# Nanobody variants against an Ilyobacter metal-dependent phosphohydrolase

Target, the metal-dependent phosphohydrolase from Ilyobacter: MYINSNYREENRLTGLLSPSEIIGIFQKDYIENLGREKVKRYLLENLLMKLHAVDSSEALFHLKMVGEVSALLSRKYGFSEYKINKIEFFAKIHDLGKIGIPGKILNKPGKLTADEFEVVKEHTEIGYHLISKFGFSKMGENIIRYHHEKWNGKGYRGLVEREIPIEARIVSIADVYDALRMKRTYKEPFTHETAVEIIKEGRGEDFDPELVDIFLKCHQEIKVMYNTKFN

Starting nanobody (both chains are numbered sequentially): QGQLVESGGGLVQPGGSLRLSCADAGSYDSLYIMGWYRQAPGKERELVARIYRKGRTNYADFVKGRFTISRDNAKSTLYLQMNSLKPEDTAMYYCAKIVFEPDRGIQDYWGQGTRVTVSA

Predicted structure:
């Protein structure tokens, strides 16, 4: 259940910037006049506002939770608080490039055709190009570009194992876990225990086995994070 | 993922057995769960049994050891062996495949259903 900011026929916040307008703001003149940090903040806040305005409270919860689960895994892995904070921020916006994907494709009921799937895969490149123009962070670029890579090399770019940046490997697990805990269309939602089993089944195939082992050692902390959603 | 096609339903006496089949032409590269669900007239659809990609299974409490879910990967077919059938098992039985598509999240694929009637 992912945000689709481009395909709500009526943007609740009319006047929010289109993808092309956002790219135009990244022009050298704006960056030099406002300073990089202020421009970065303004543009990312505008993008987050657009994502929130075109989707439900579940979308807001998804952004928050992918960030928080990524931060927990990063802390257990041993990253500094500085790196943890960066991973958390970029995990929240890992799907930034979906603003450039047609909603008719993202929200299509049923199976995507091969051509439609190739279009959806472009969101990682779209998001990468949006972020790379600002020089925000290599770590952030890696998260956005590579969060759909699989440990076994069957992901979008075909990176294998340690070719995949560690920060992207972390966000991949957090994203799948959150997706499994989201509300379902039938009466039985996926439980934490079911989500844990699915993550385990992906160990060494979809996911970095070391990171899965870390996830398994702290999965109860992650369960507690989701208690307020399922009260 | 491919079309799901159920078969094997029918009329059976209490205590009898049926074997439901679900043909699935989809890929096994993605993370997925398959399962059988049922819906009796006037009731909500409910989970009967679930099987994970690597073969672990879960059953609803009402099954009480009477049903067995299994999958034949070579035939791309999911099965539900139903034994000791009771009148309350009368329902439309649906095969479902739940696929974790990274960009679209959880996608549910359902068959048309096969009817099971357990006559008193």
């Amino acid at each position: 259940m992912y945000i689709n900011s481009n395909y709500r026929e009526e943007n609740r916040l009319t006047g929010l910037l289109s993808p092309s307008e956002i790219i135009g703001i990244f022009q050298k003149d704006y960056i030099e006049n406002l300073g990089r940090e202020k421009v970065k903040r303004y543009l990312l806040e505008n993008l987050l506002m657009k994502l929130h305005a075109v989707d439900s409270s579940e979308a807001l919860f998804h952004l928050k939770m992918v960030g928080e689960v990524s931060a927990l895994l990063s802390r257990k892995y041993g990253f500094s608080e500085y790196k943890i904070n960066k991973i958390e921020f970029f995990a929240k916006i890992h799907d930034l490039g979906k603003i450039g994907i047609p909603g008719k494709i993202l929200n299509k009921p049923g199976k995507l055709t091969a051509d439609e799937f190739e279009v959806v895969k472009e969101h990682t490149e779209i998001g990468y190009h949006l972020i790379s123009k600002f020089g925000f962070s290599k770590m952030g670029e890696n998260i956005i570009r590579y969060h759909h890579e699989k440990w076994n090399g069957k992901g979008y770019r075909g990176l294998v194992e340690r070719e995949i940046p560690i920060e992207a490997r972390i966000v991949s697990i957090a994203d799948v876990y959150d997706a499994l805990r989201m509300k379902r269309t039938y009466k039985e939602p996926f439980t934490h225990e079911t989500a844990v089993e699915i993550i385990k089944e992906g160990r060494g195939e979809d996911f970095d086995p070391e990171l899965v082992d870390i996830f398994l050692k702290c999965h109860q902390e992650i369960k507690v994070m989701y208690n307020t959603k399922f009260n | 993922q491919g079309q799901l096609v159920e078969s094997g339903g029918g009329l059976v006496q209490p205590g009898g057995s049926l074997r439901l089949s679900c043909a699935d032409a989809g890929s096994y590269d993605s993370l997925y769960i398959m399962g059988w669900y049922r819906q009796a007239p006037g009731k909500e659809r409910e989970l009967v049994a679930r099987i994970y990609r690597k073969g672990r299974t879960n059953y609803a409490d009402f099954v009480k050891g009477r049903f067995t879910i299994s999958r034949d990967n070579a035939k791309s077919t999911l099965y539900l062996q139903m034994n000791s059938l009771k009148p309350e098992d009368t329902a439309m039985y649906y095969c479902a495949k739940i696929v974790f598509e990274p960009d679209r999240g959880i996608q549910d694929y359902w068959g048309q259903g096969t009817r099971v009637t357990v006559s008193a």

All structures and outcomes here are computed predictions, not measurements, and real binding may differ.

## CDR2 and the inner CDR3

Trial 1 makes Y52→K/R53→H in CDR2. Y52 rests against target E197 and E201, while R53 forms salt bridges with target E205 and D206. The variant is predicted to bind worse, so the start remains the working design. No reliable complex emerges; losing either the ring or the arginine's charge could be responsible.

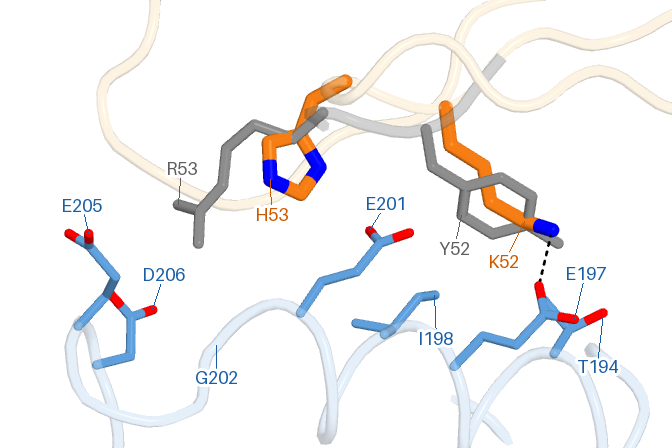
Y52→K/R53→H near target E197, E201, E205 and D206, with old side chains gray, new ones orange and target residues blue. These views use one predicted model apiece and draw its polar contacts as dashes; the text counts only contacts that most of the models share.

Trial 2, I98→D, replaces a CDR3 side chain that lies against target F190. The swap is expected to help and enters the working design. D98 forms salt bridges with target R184 and K187, suggesting that this basic patch suits a carboxylate better than a hydrocarbon.

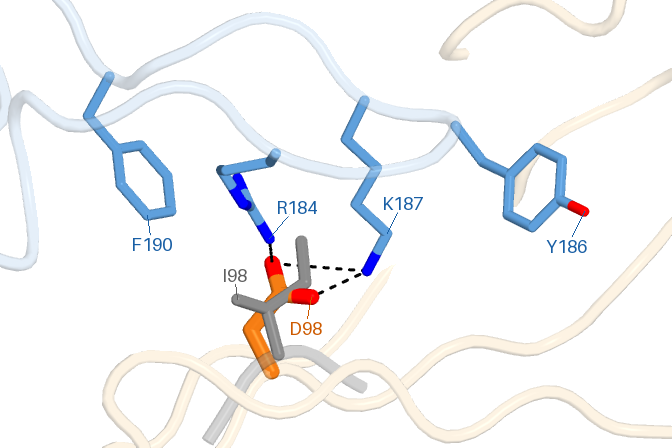
I98→D beside target R184, Y186, K187 and F190.

## Around the target's T194–E201 helix

Trial 3 combines S30→Q/Y52→V. In CDR1, S30 only grazes target K150, and Y52 now sits on target T194 and I198. The pair is much less likely to bind, by the model, and has no dependable placement. Valine may be too short to cover the helix, although the glutamine could also contribute.

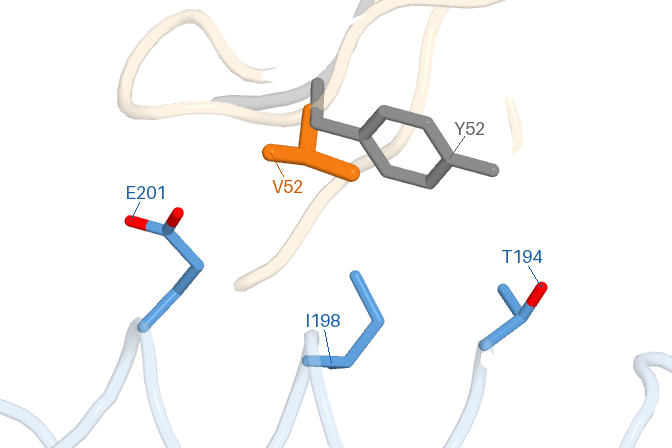
Y52→V near target T194, I198 and E201.

Trial 4 makes I33→R/R56→N. I33 in CDR1 contacts target F190 and I198; R56 in CDR2 touches target E197 and pairs with E201. This variant is expected to be a far weaker binder. Its position on the target is uncertain, but it plausibly suffers from putting charge against nonpolar residues while giving up a salt bridge.

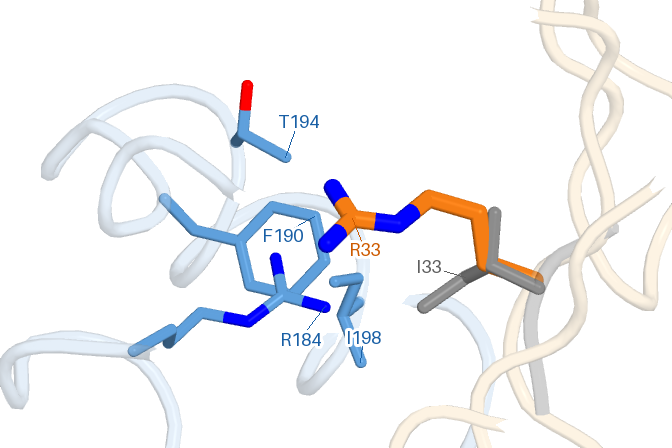
I33→R, overlaid on the earlier design's pose, near target R184, F190, T194 and I198.

Trial 5 introduces S30→G/Y52→F/A96→D. S30 brushes target K150, Y52 meets target T194 and I198, and A96 in CDR3 just reaches target K187. The combination greatly outperforms the working design in silico, and all three swaps are kept. F52 spans target T194, E197, I198 and E201, D96 forms a salt bridge with target K187, and G30 stays peripheral. Broader packing and the added charge pair are likely reasons, though their effects cannot be separated.

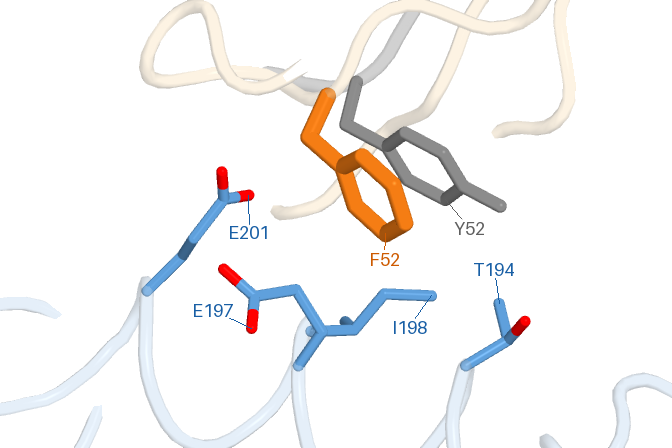
Y52→F against target T194, E197, I198 and E201.

## The nonpolar patch and the histidine pocket

Trial 6, I33→V/I106→V, shortens two side chains. I33 touches target F190, and I106 in CDR3 lies against target L180, R184 and F190. The result is expected to be a stronger binder and becomes the working design. V33 contacts target I198 instead, while V106 keeps the same partners. Smaller residues may fit more comfortably, but the contacts do not clearly explain the gain.

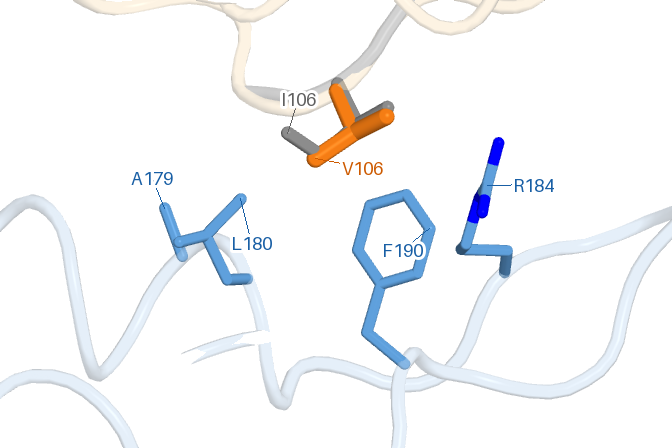
I106→V among target A179, L180, R184 and F190.

Trial 7 makes K54→H/D103→T/R104→N. K54 pairs with target E205. In CDR3, D103 pairs with target K98 and hydrogen-bonds to H123, H148 and Y156, while R104 bonds to the target backbone at K108 and G110. Together the swaps are expected to hurt. H54 holds target E205 by a hydrogen bond only, T103 loses the salt bridge and the bond to target H123, and N104 makes only glancing contact. Any of these losses could matter.

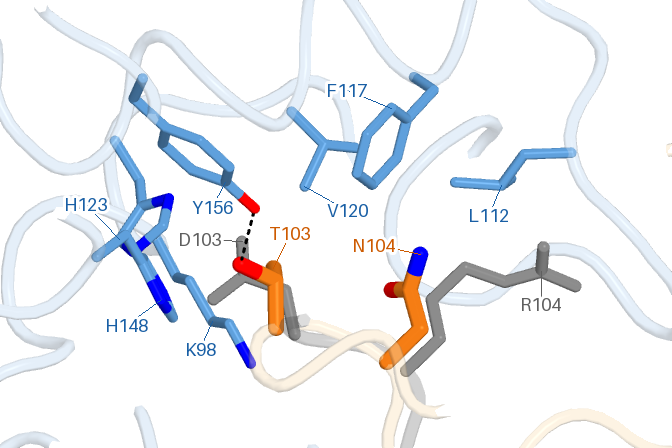
D103→T/R104→N near target K98, L112, H123, H148 and Y156.

## The helix face and the CDR3 loop

Trial 8 is F52→M, at the ring covering target T194, E197, I198 and E201. It underperforms the working design in silico. Methionine reaches the same residues, so the contacts give no explanation; a rigid, flat ring may simply fit the helix better than a flexible chain.

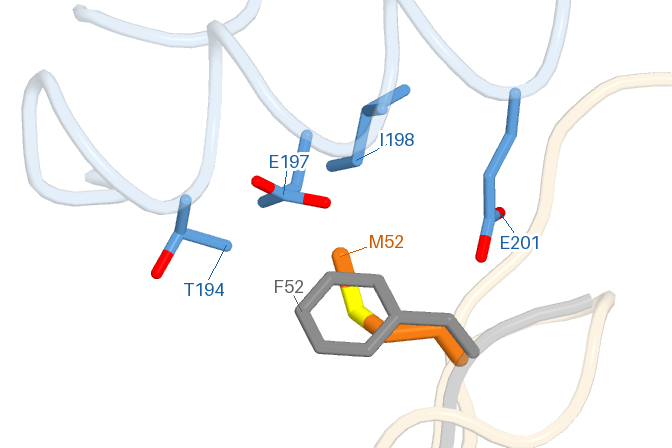
F52→M against target T194, E197, I198 and E201.

Trial 9 combines V33→Y/R53→T/R104→W. V33 touches target I198, R53 pairs with target E205 and D206, and R104 rests on target L112 while bonding to nearby backbone. The variant is predicted to bind far worse, and no trustworthy arrangement is found. Crowding by the new rings and loss of the arginines' polar contacts are both possible causes.

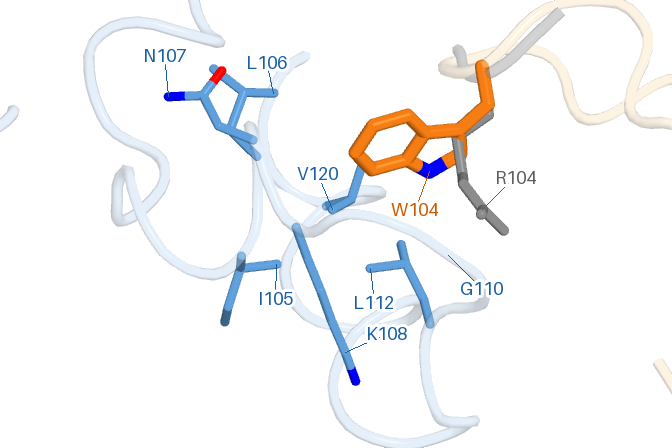
R104→W near target L106, K108, G110 and L112.

Trial 10 makes D98→T/P102→D. D98 bridges target R184 and K187, and P102 nestles against target H148 and Y156. By the model, this design is less likely to bind. T98 offers a hydrogen bond to target K187 in place of the salt bridges, D102 only skims target L112 and F117, and binder D103 loses its pairing with target K98. Weaker charge pairing and a disturbed loop may both contribute.

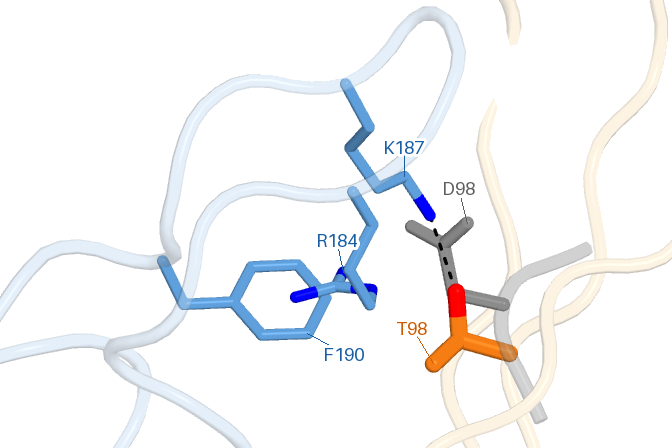
D98→T beside target R184, K187 and F190.

## The CDR3 rim and CDR1

Trial 11, Y109→Q, alters a residue in marginal contact with target K111. It is predicted to bind about as well as the working design, which keeps Y109. Q109 has no consistent partner, suggesting that this position contributes little.

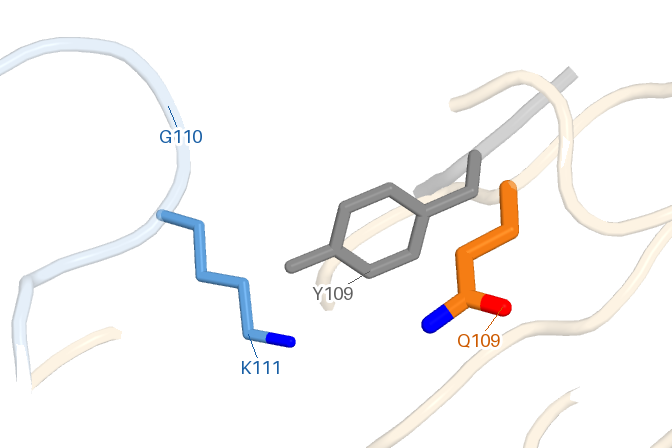
Y109→Q near target G110 and K111.

Trial 12 makes L31→I/D96→S. L31 is tucked against target I198, D206 and F207, and D96 pairs with target K187. The variant is expected to be a weaker binder. I31 makes no stable contact, although neighbouring Y32 now meets target L180 and I198, and S96 only hydrogen-bonds to target K187. Branching nearer the backbone may spoil the fit at position 31, but the lost charge could matter as much.

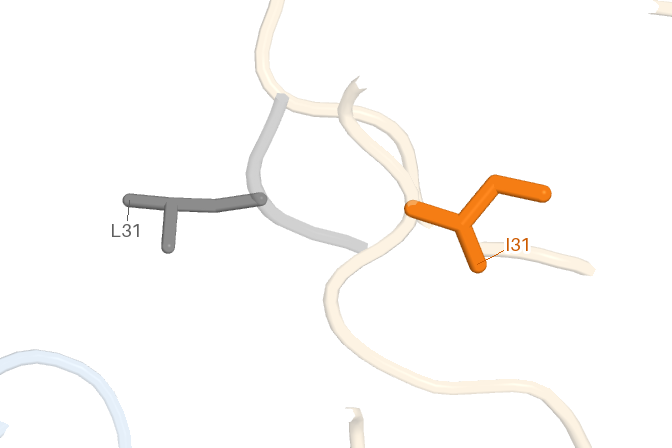
L31→I, with the old binder overlaid on the new pose and no target residue close enough to draw.

## The acidic and basic patches

Trial 13 is R53→S. The arginine pairs with target E205 and D206 and bonds to the backbone of E201. This swap is expected to hurt greatly. S53 hydrogen-bonds to target E201 but forms no salt bridges, and binder K54 also loses its link to target E205. A long, positive side chain here appears to anchor CDR2 on the acidic patch.

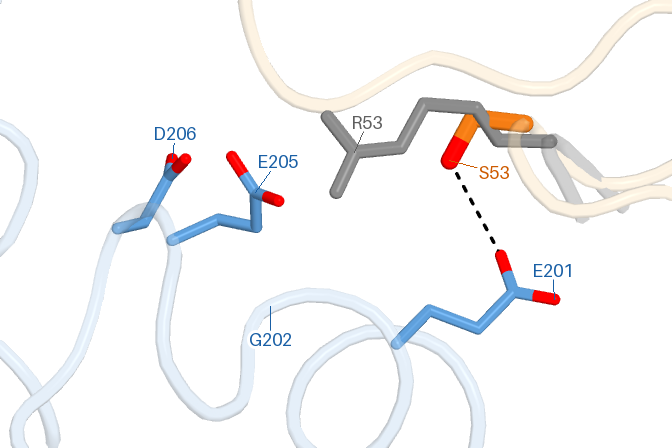
R53→S near target E201, G202, E205 and D206.

Trial 14, F52→A/D98→N, changes the ring on the target's T194–E201 helix and the carboxylate between target R184 and K187. It underperforms in silico by a wide margin. A52 scarcely reaches target E201, and N98 trades the salt bridges for hydrogen bonds. Lost packing and lost charge probably both count, though neither is isolated.

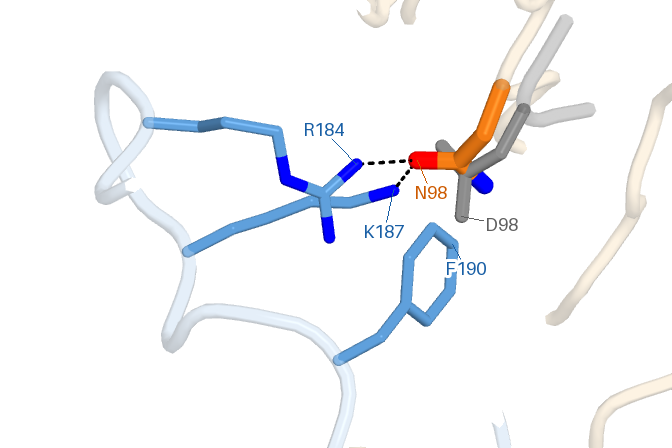
D98→N beside target R184, K187 and F190.

## The whole interface

The best design comes from trial 6 and carries S30→G/I33→V/Y52→F/A96→D/I98→D/I106→V. It is predicted to bind far better than the start.

Its sequence: QGQLVESGGGLVQPGGSLRLSCADAGSYDGLYVMGWYRQAPGKERELVARIFRKGRTNYADFVKGRFTISRDNAKSTLYLQMNSLKPEDTAMYYCDKDVFEPDRGVQDYWGQGTRVTVSA

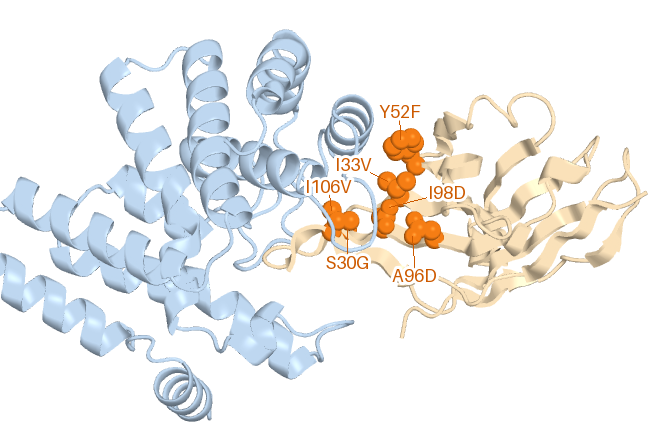
The final complex, with the target pale blue, the binder pale orange and side chains that differ from the start as orange spheres.

The predictions favor a binder that complements two oppositely charged patches. Arginine at 53, with lysine at 54, faces target E205 and D206, while aspartates at 96 and 98 face the target's R184/K187 patch. Between them, the preferred packing uses phenylalanine at 52 on the helix, leucine at 31 against target I198 and F207, and compact valines at 33 and 106. At the CDR3 tip, P102 and D103 fill the pocket around target H148, and R104 reaches the target backbone.

Single swaps support R53, F52 and D98 and show some tolerance at 109; the other preferences rest on combined swaps. The predictions disfavor neutralizing the salt-bridging residues, removing the ring at 52, and placing bulky or charged side chains at 33.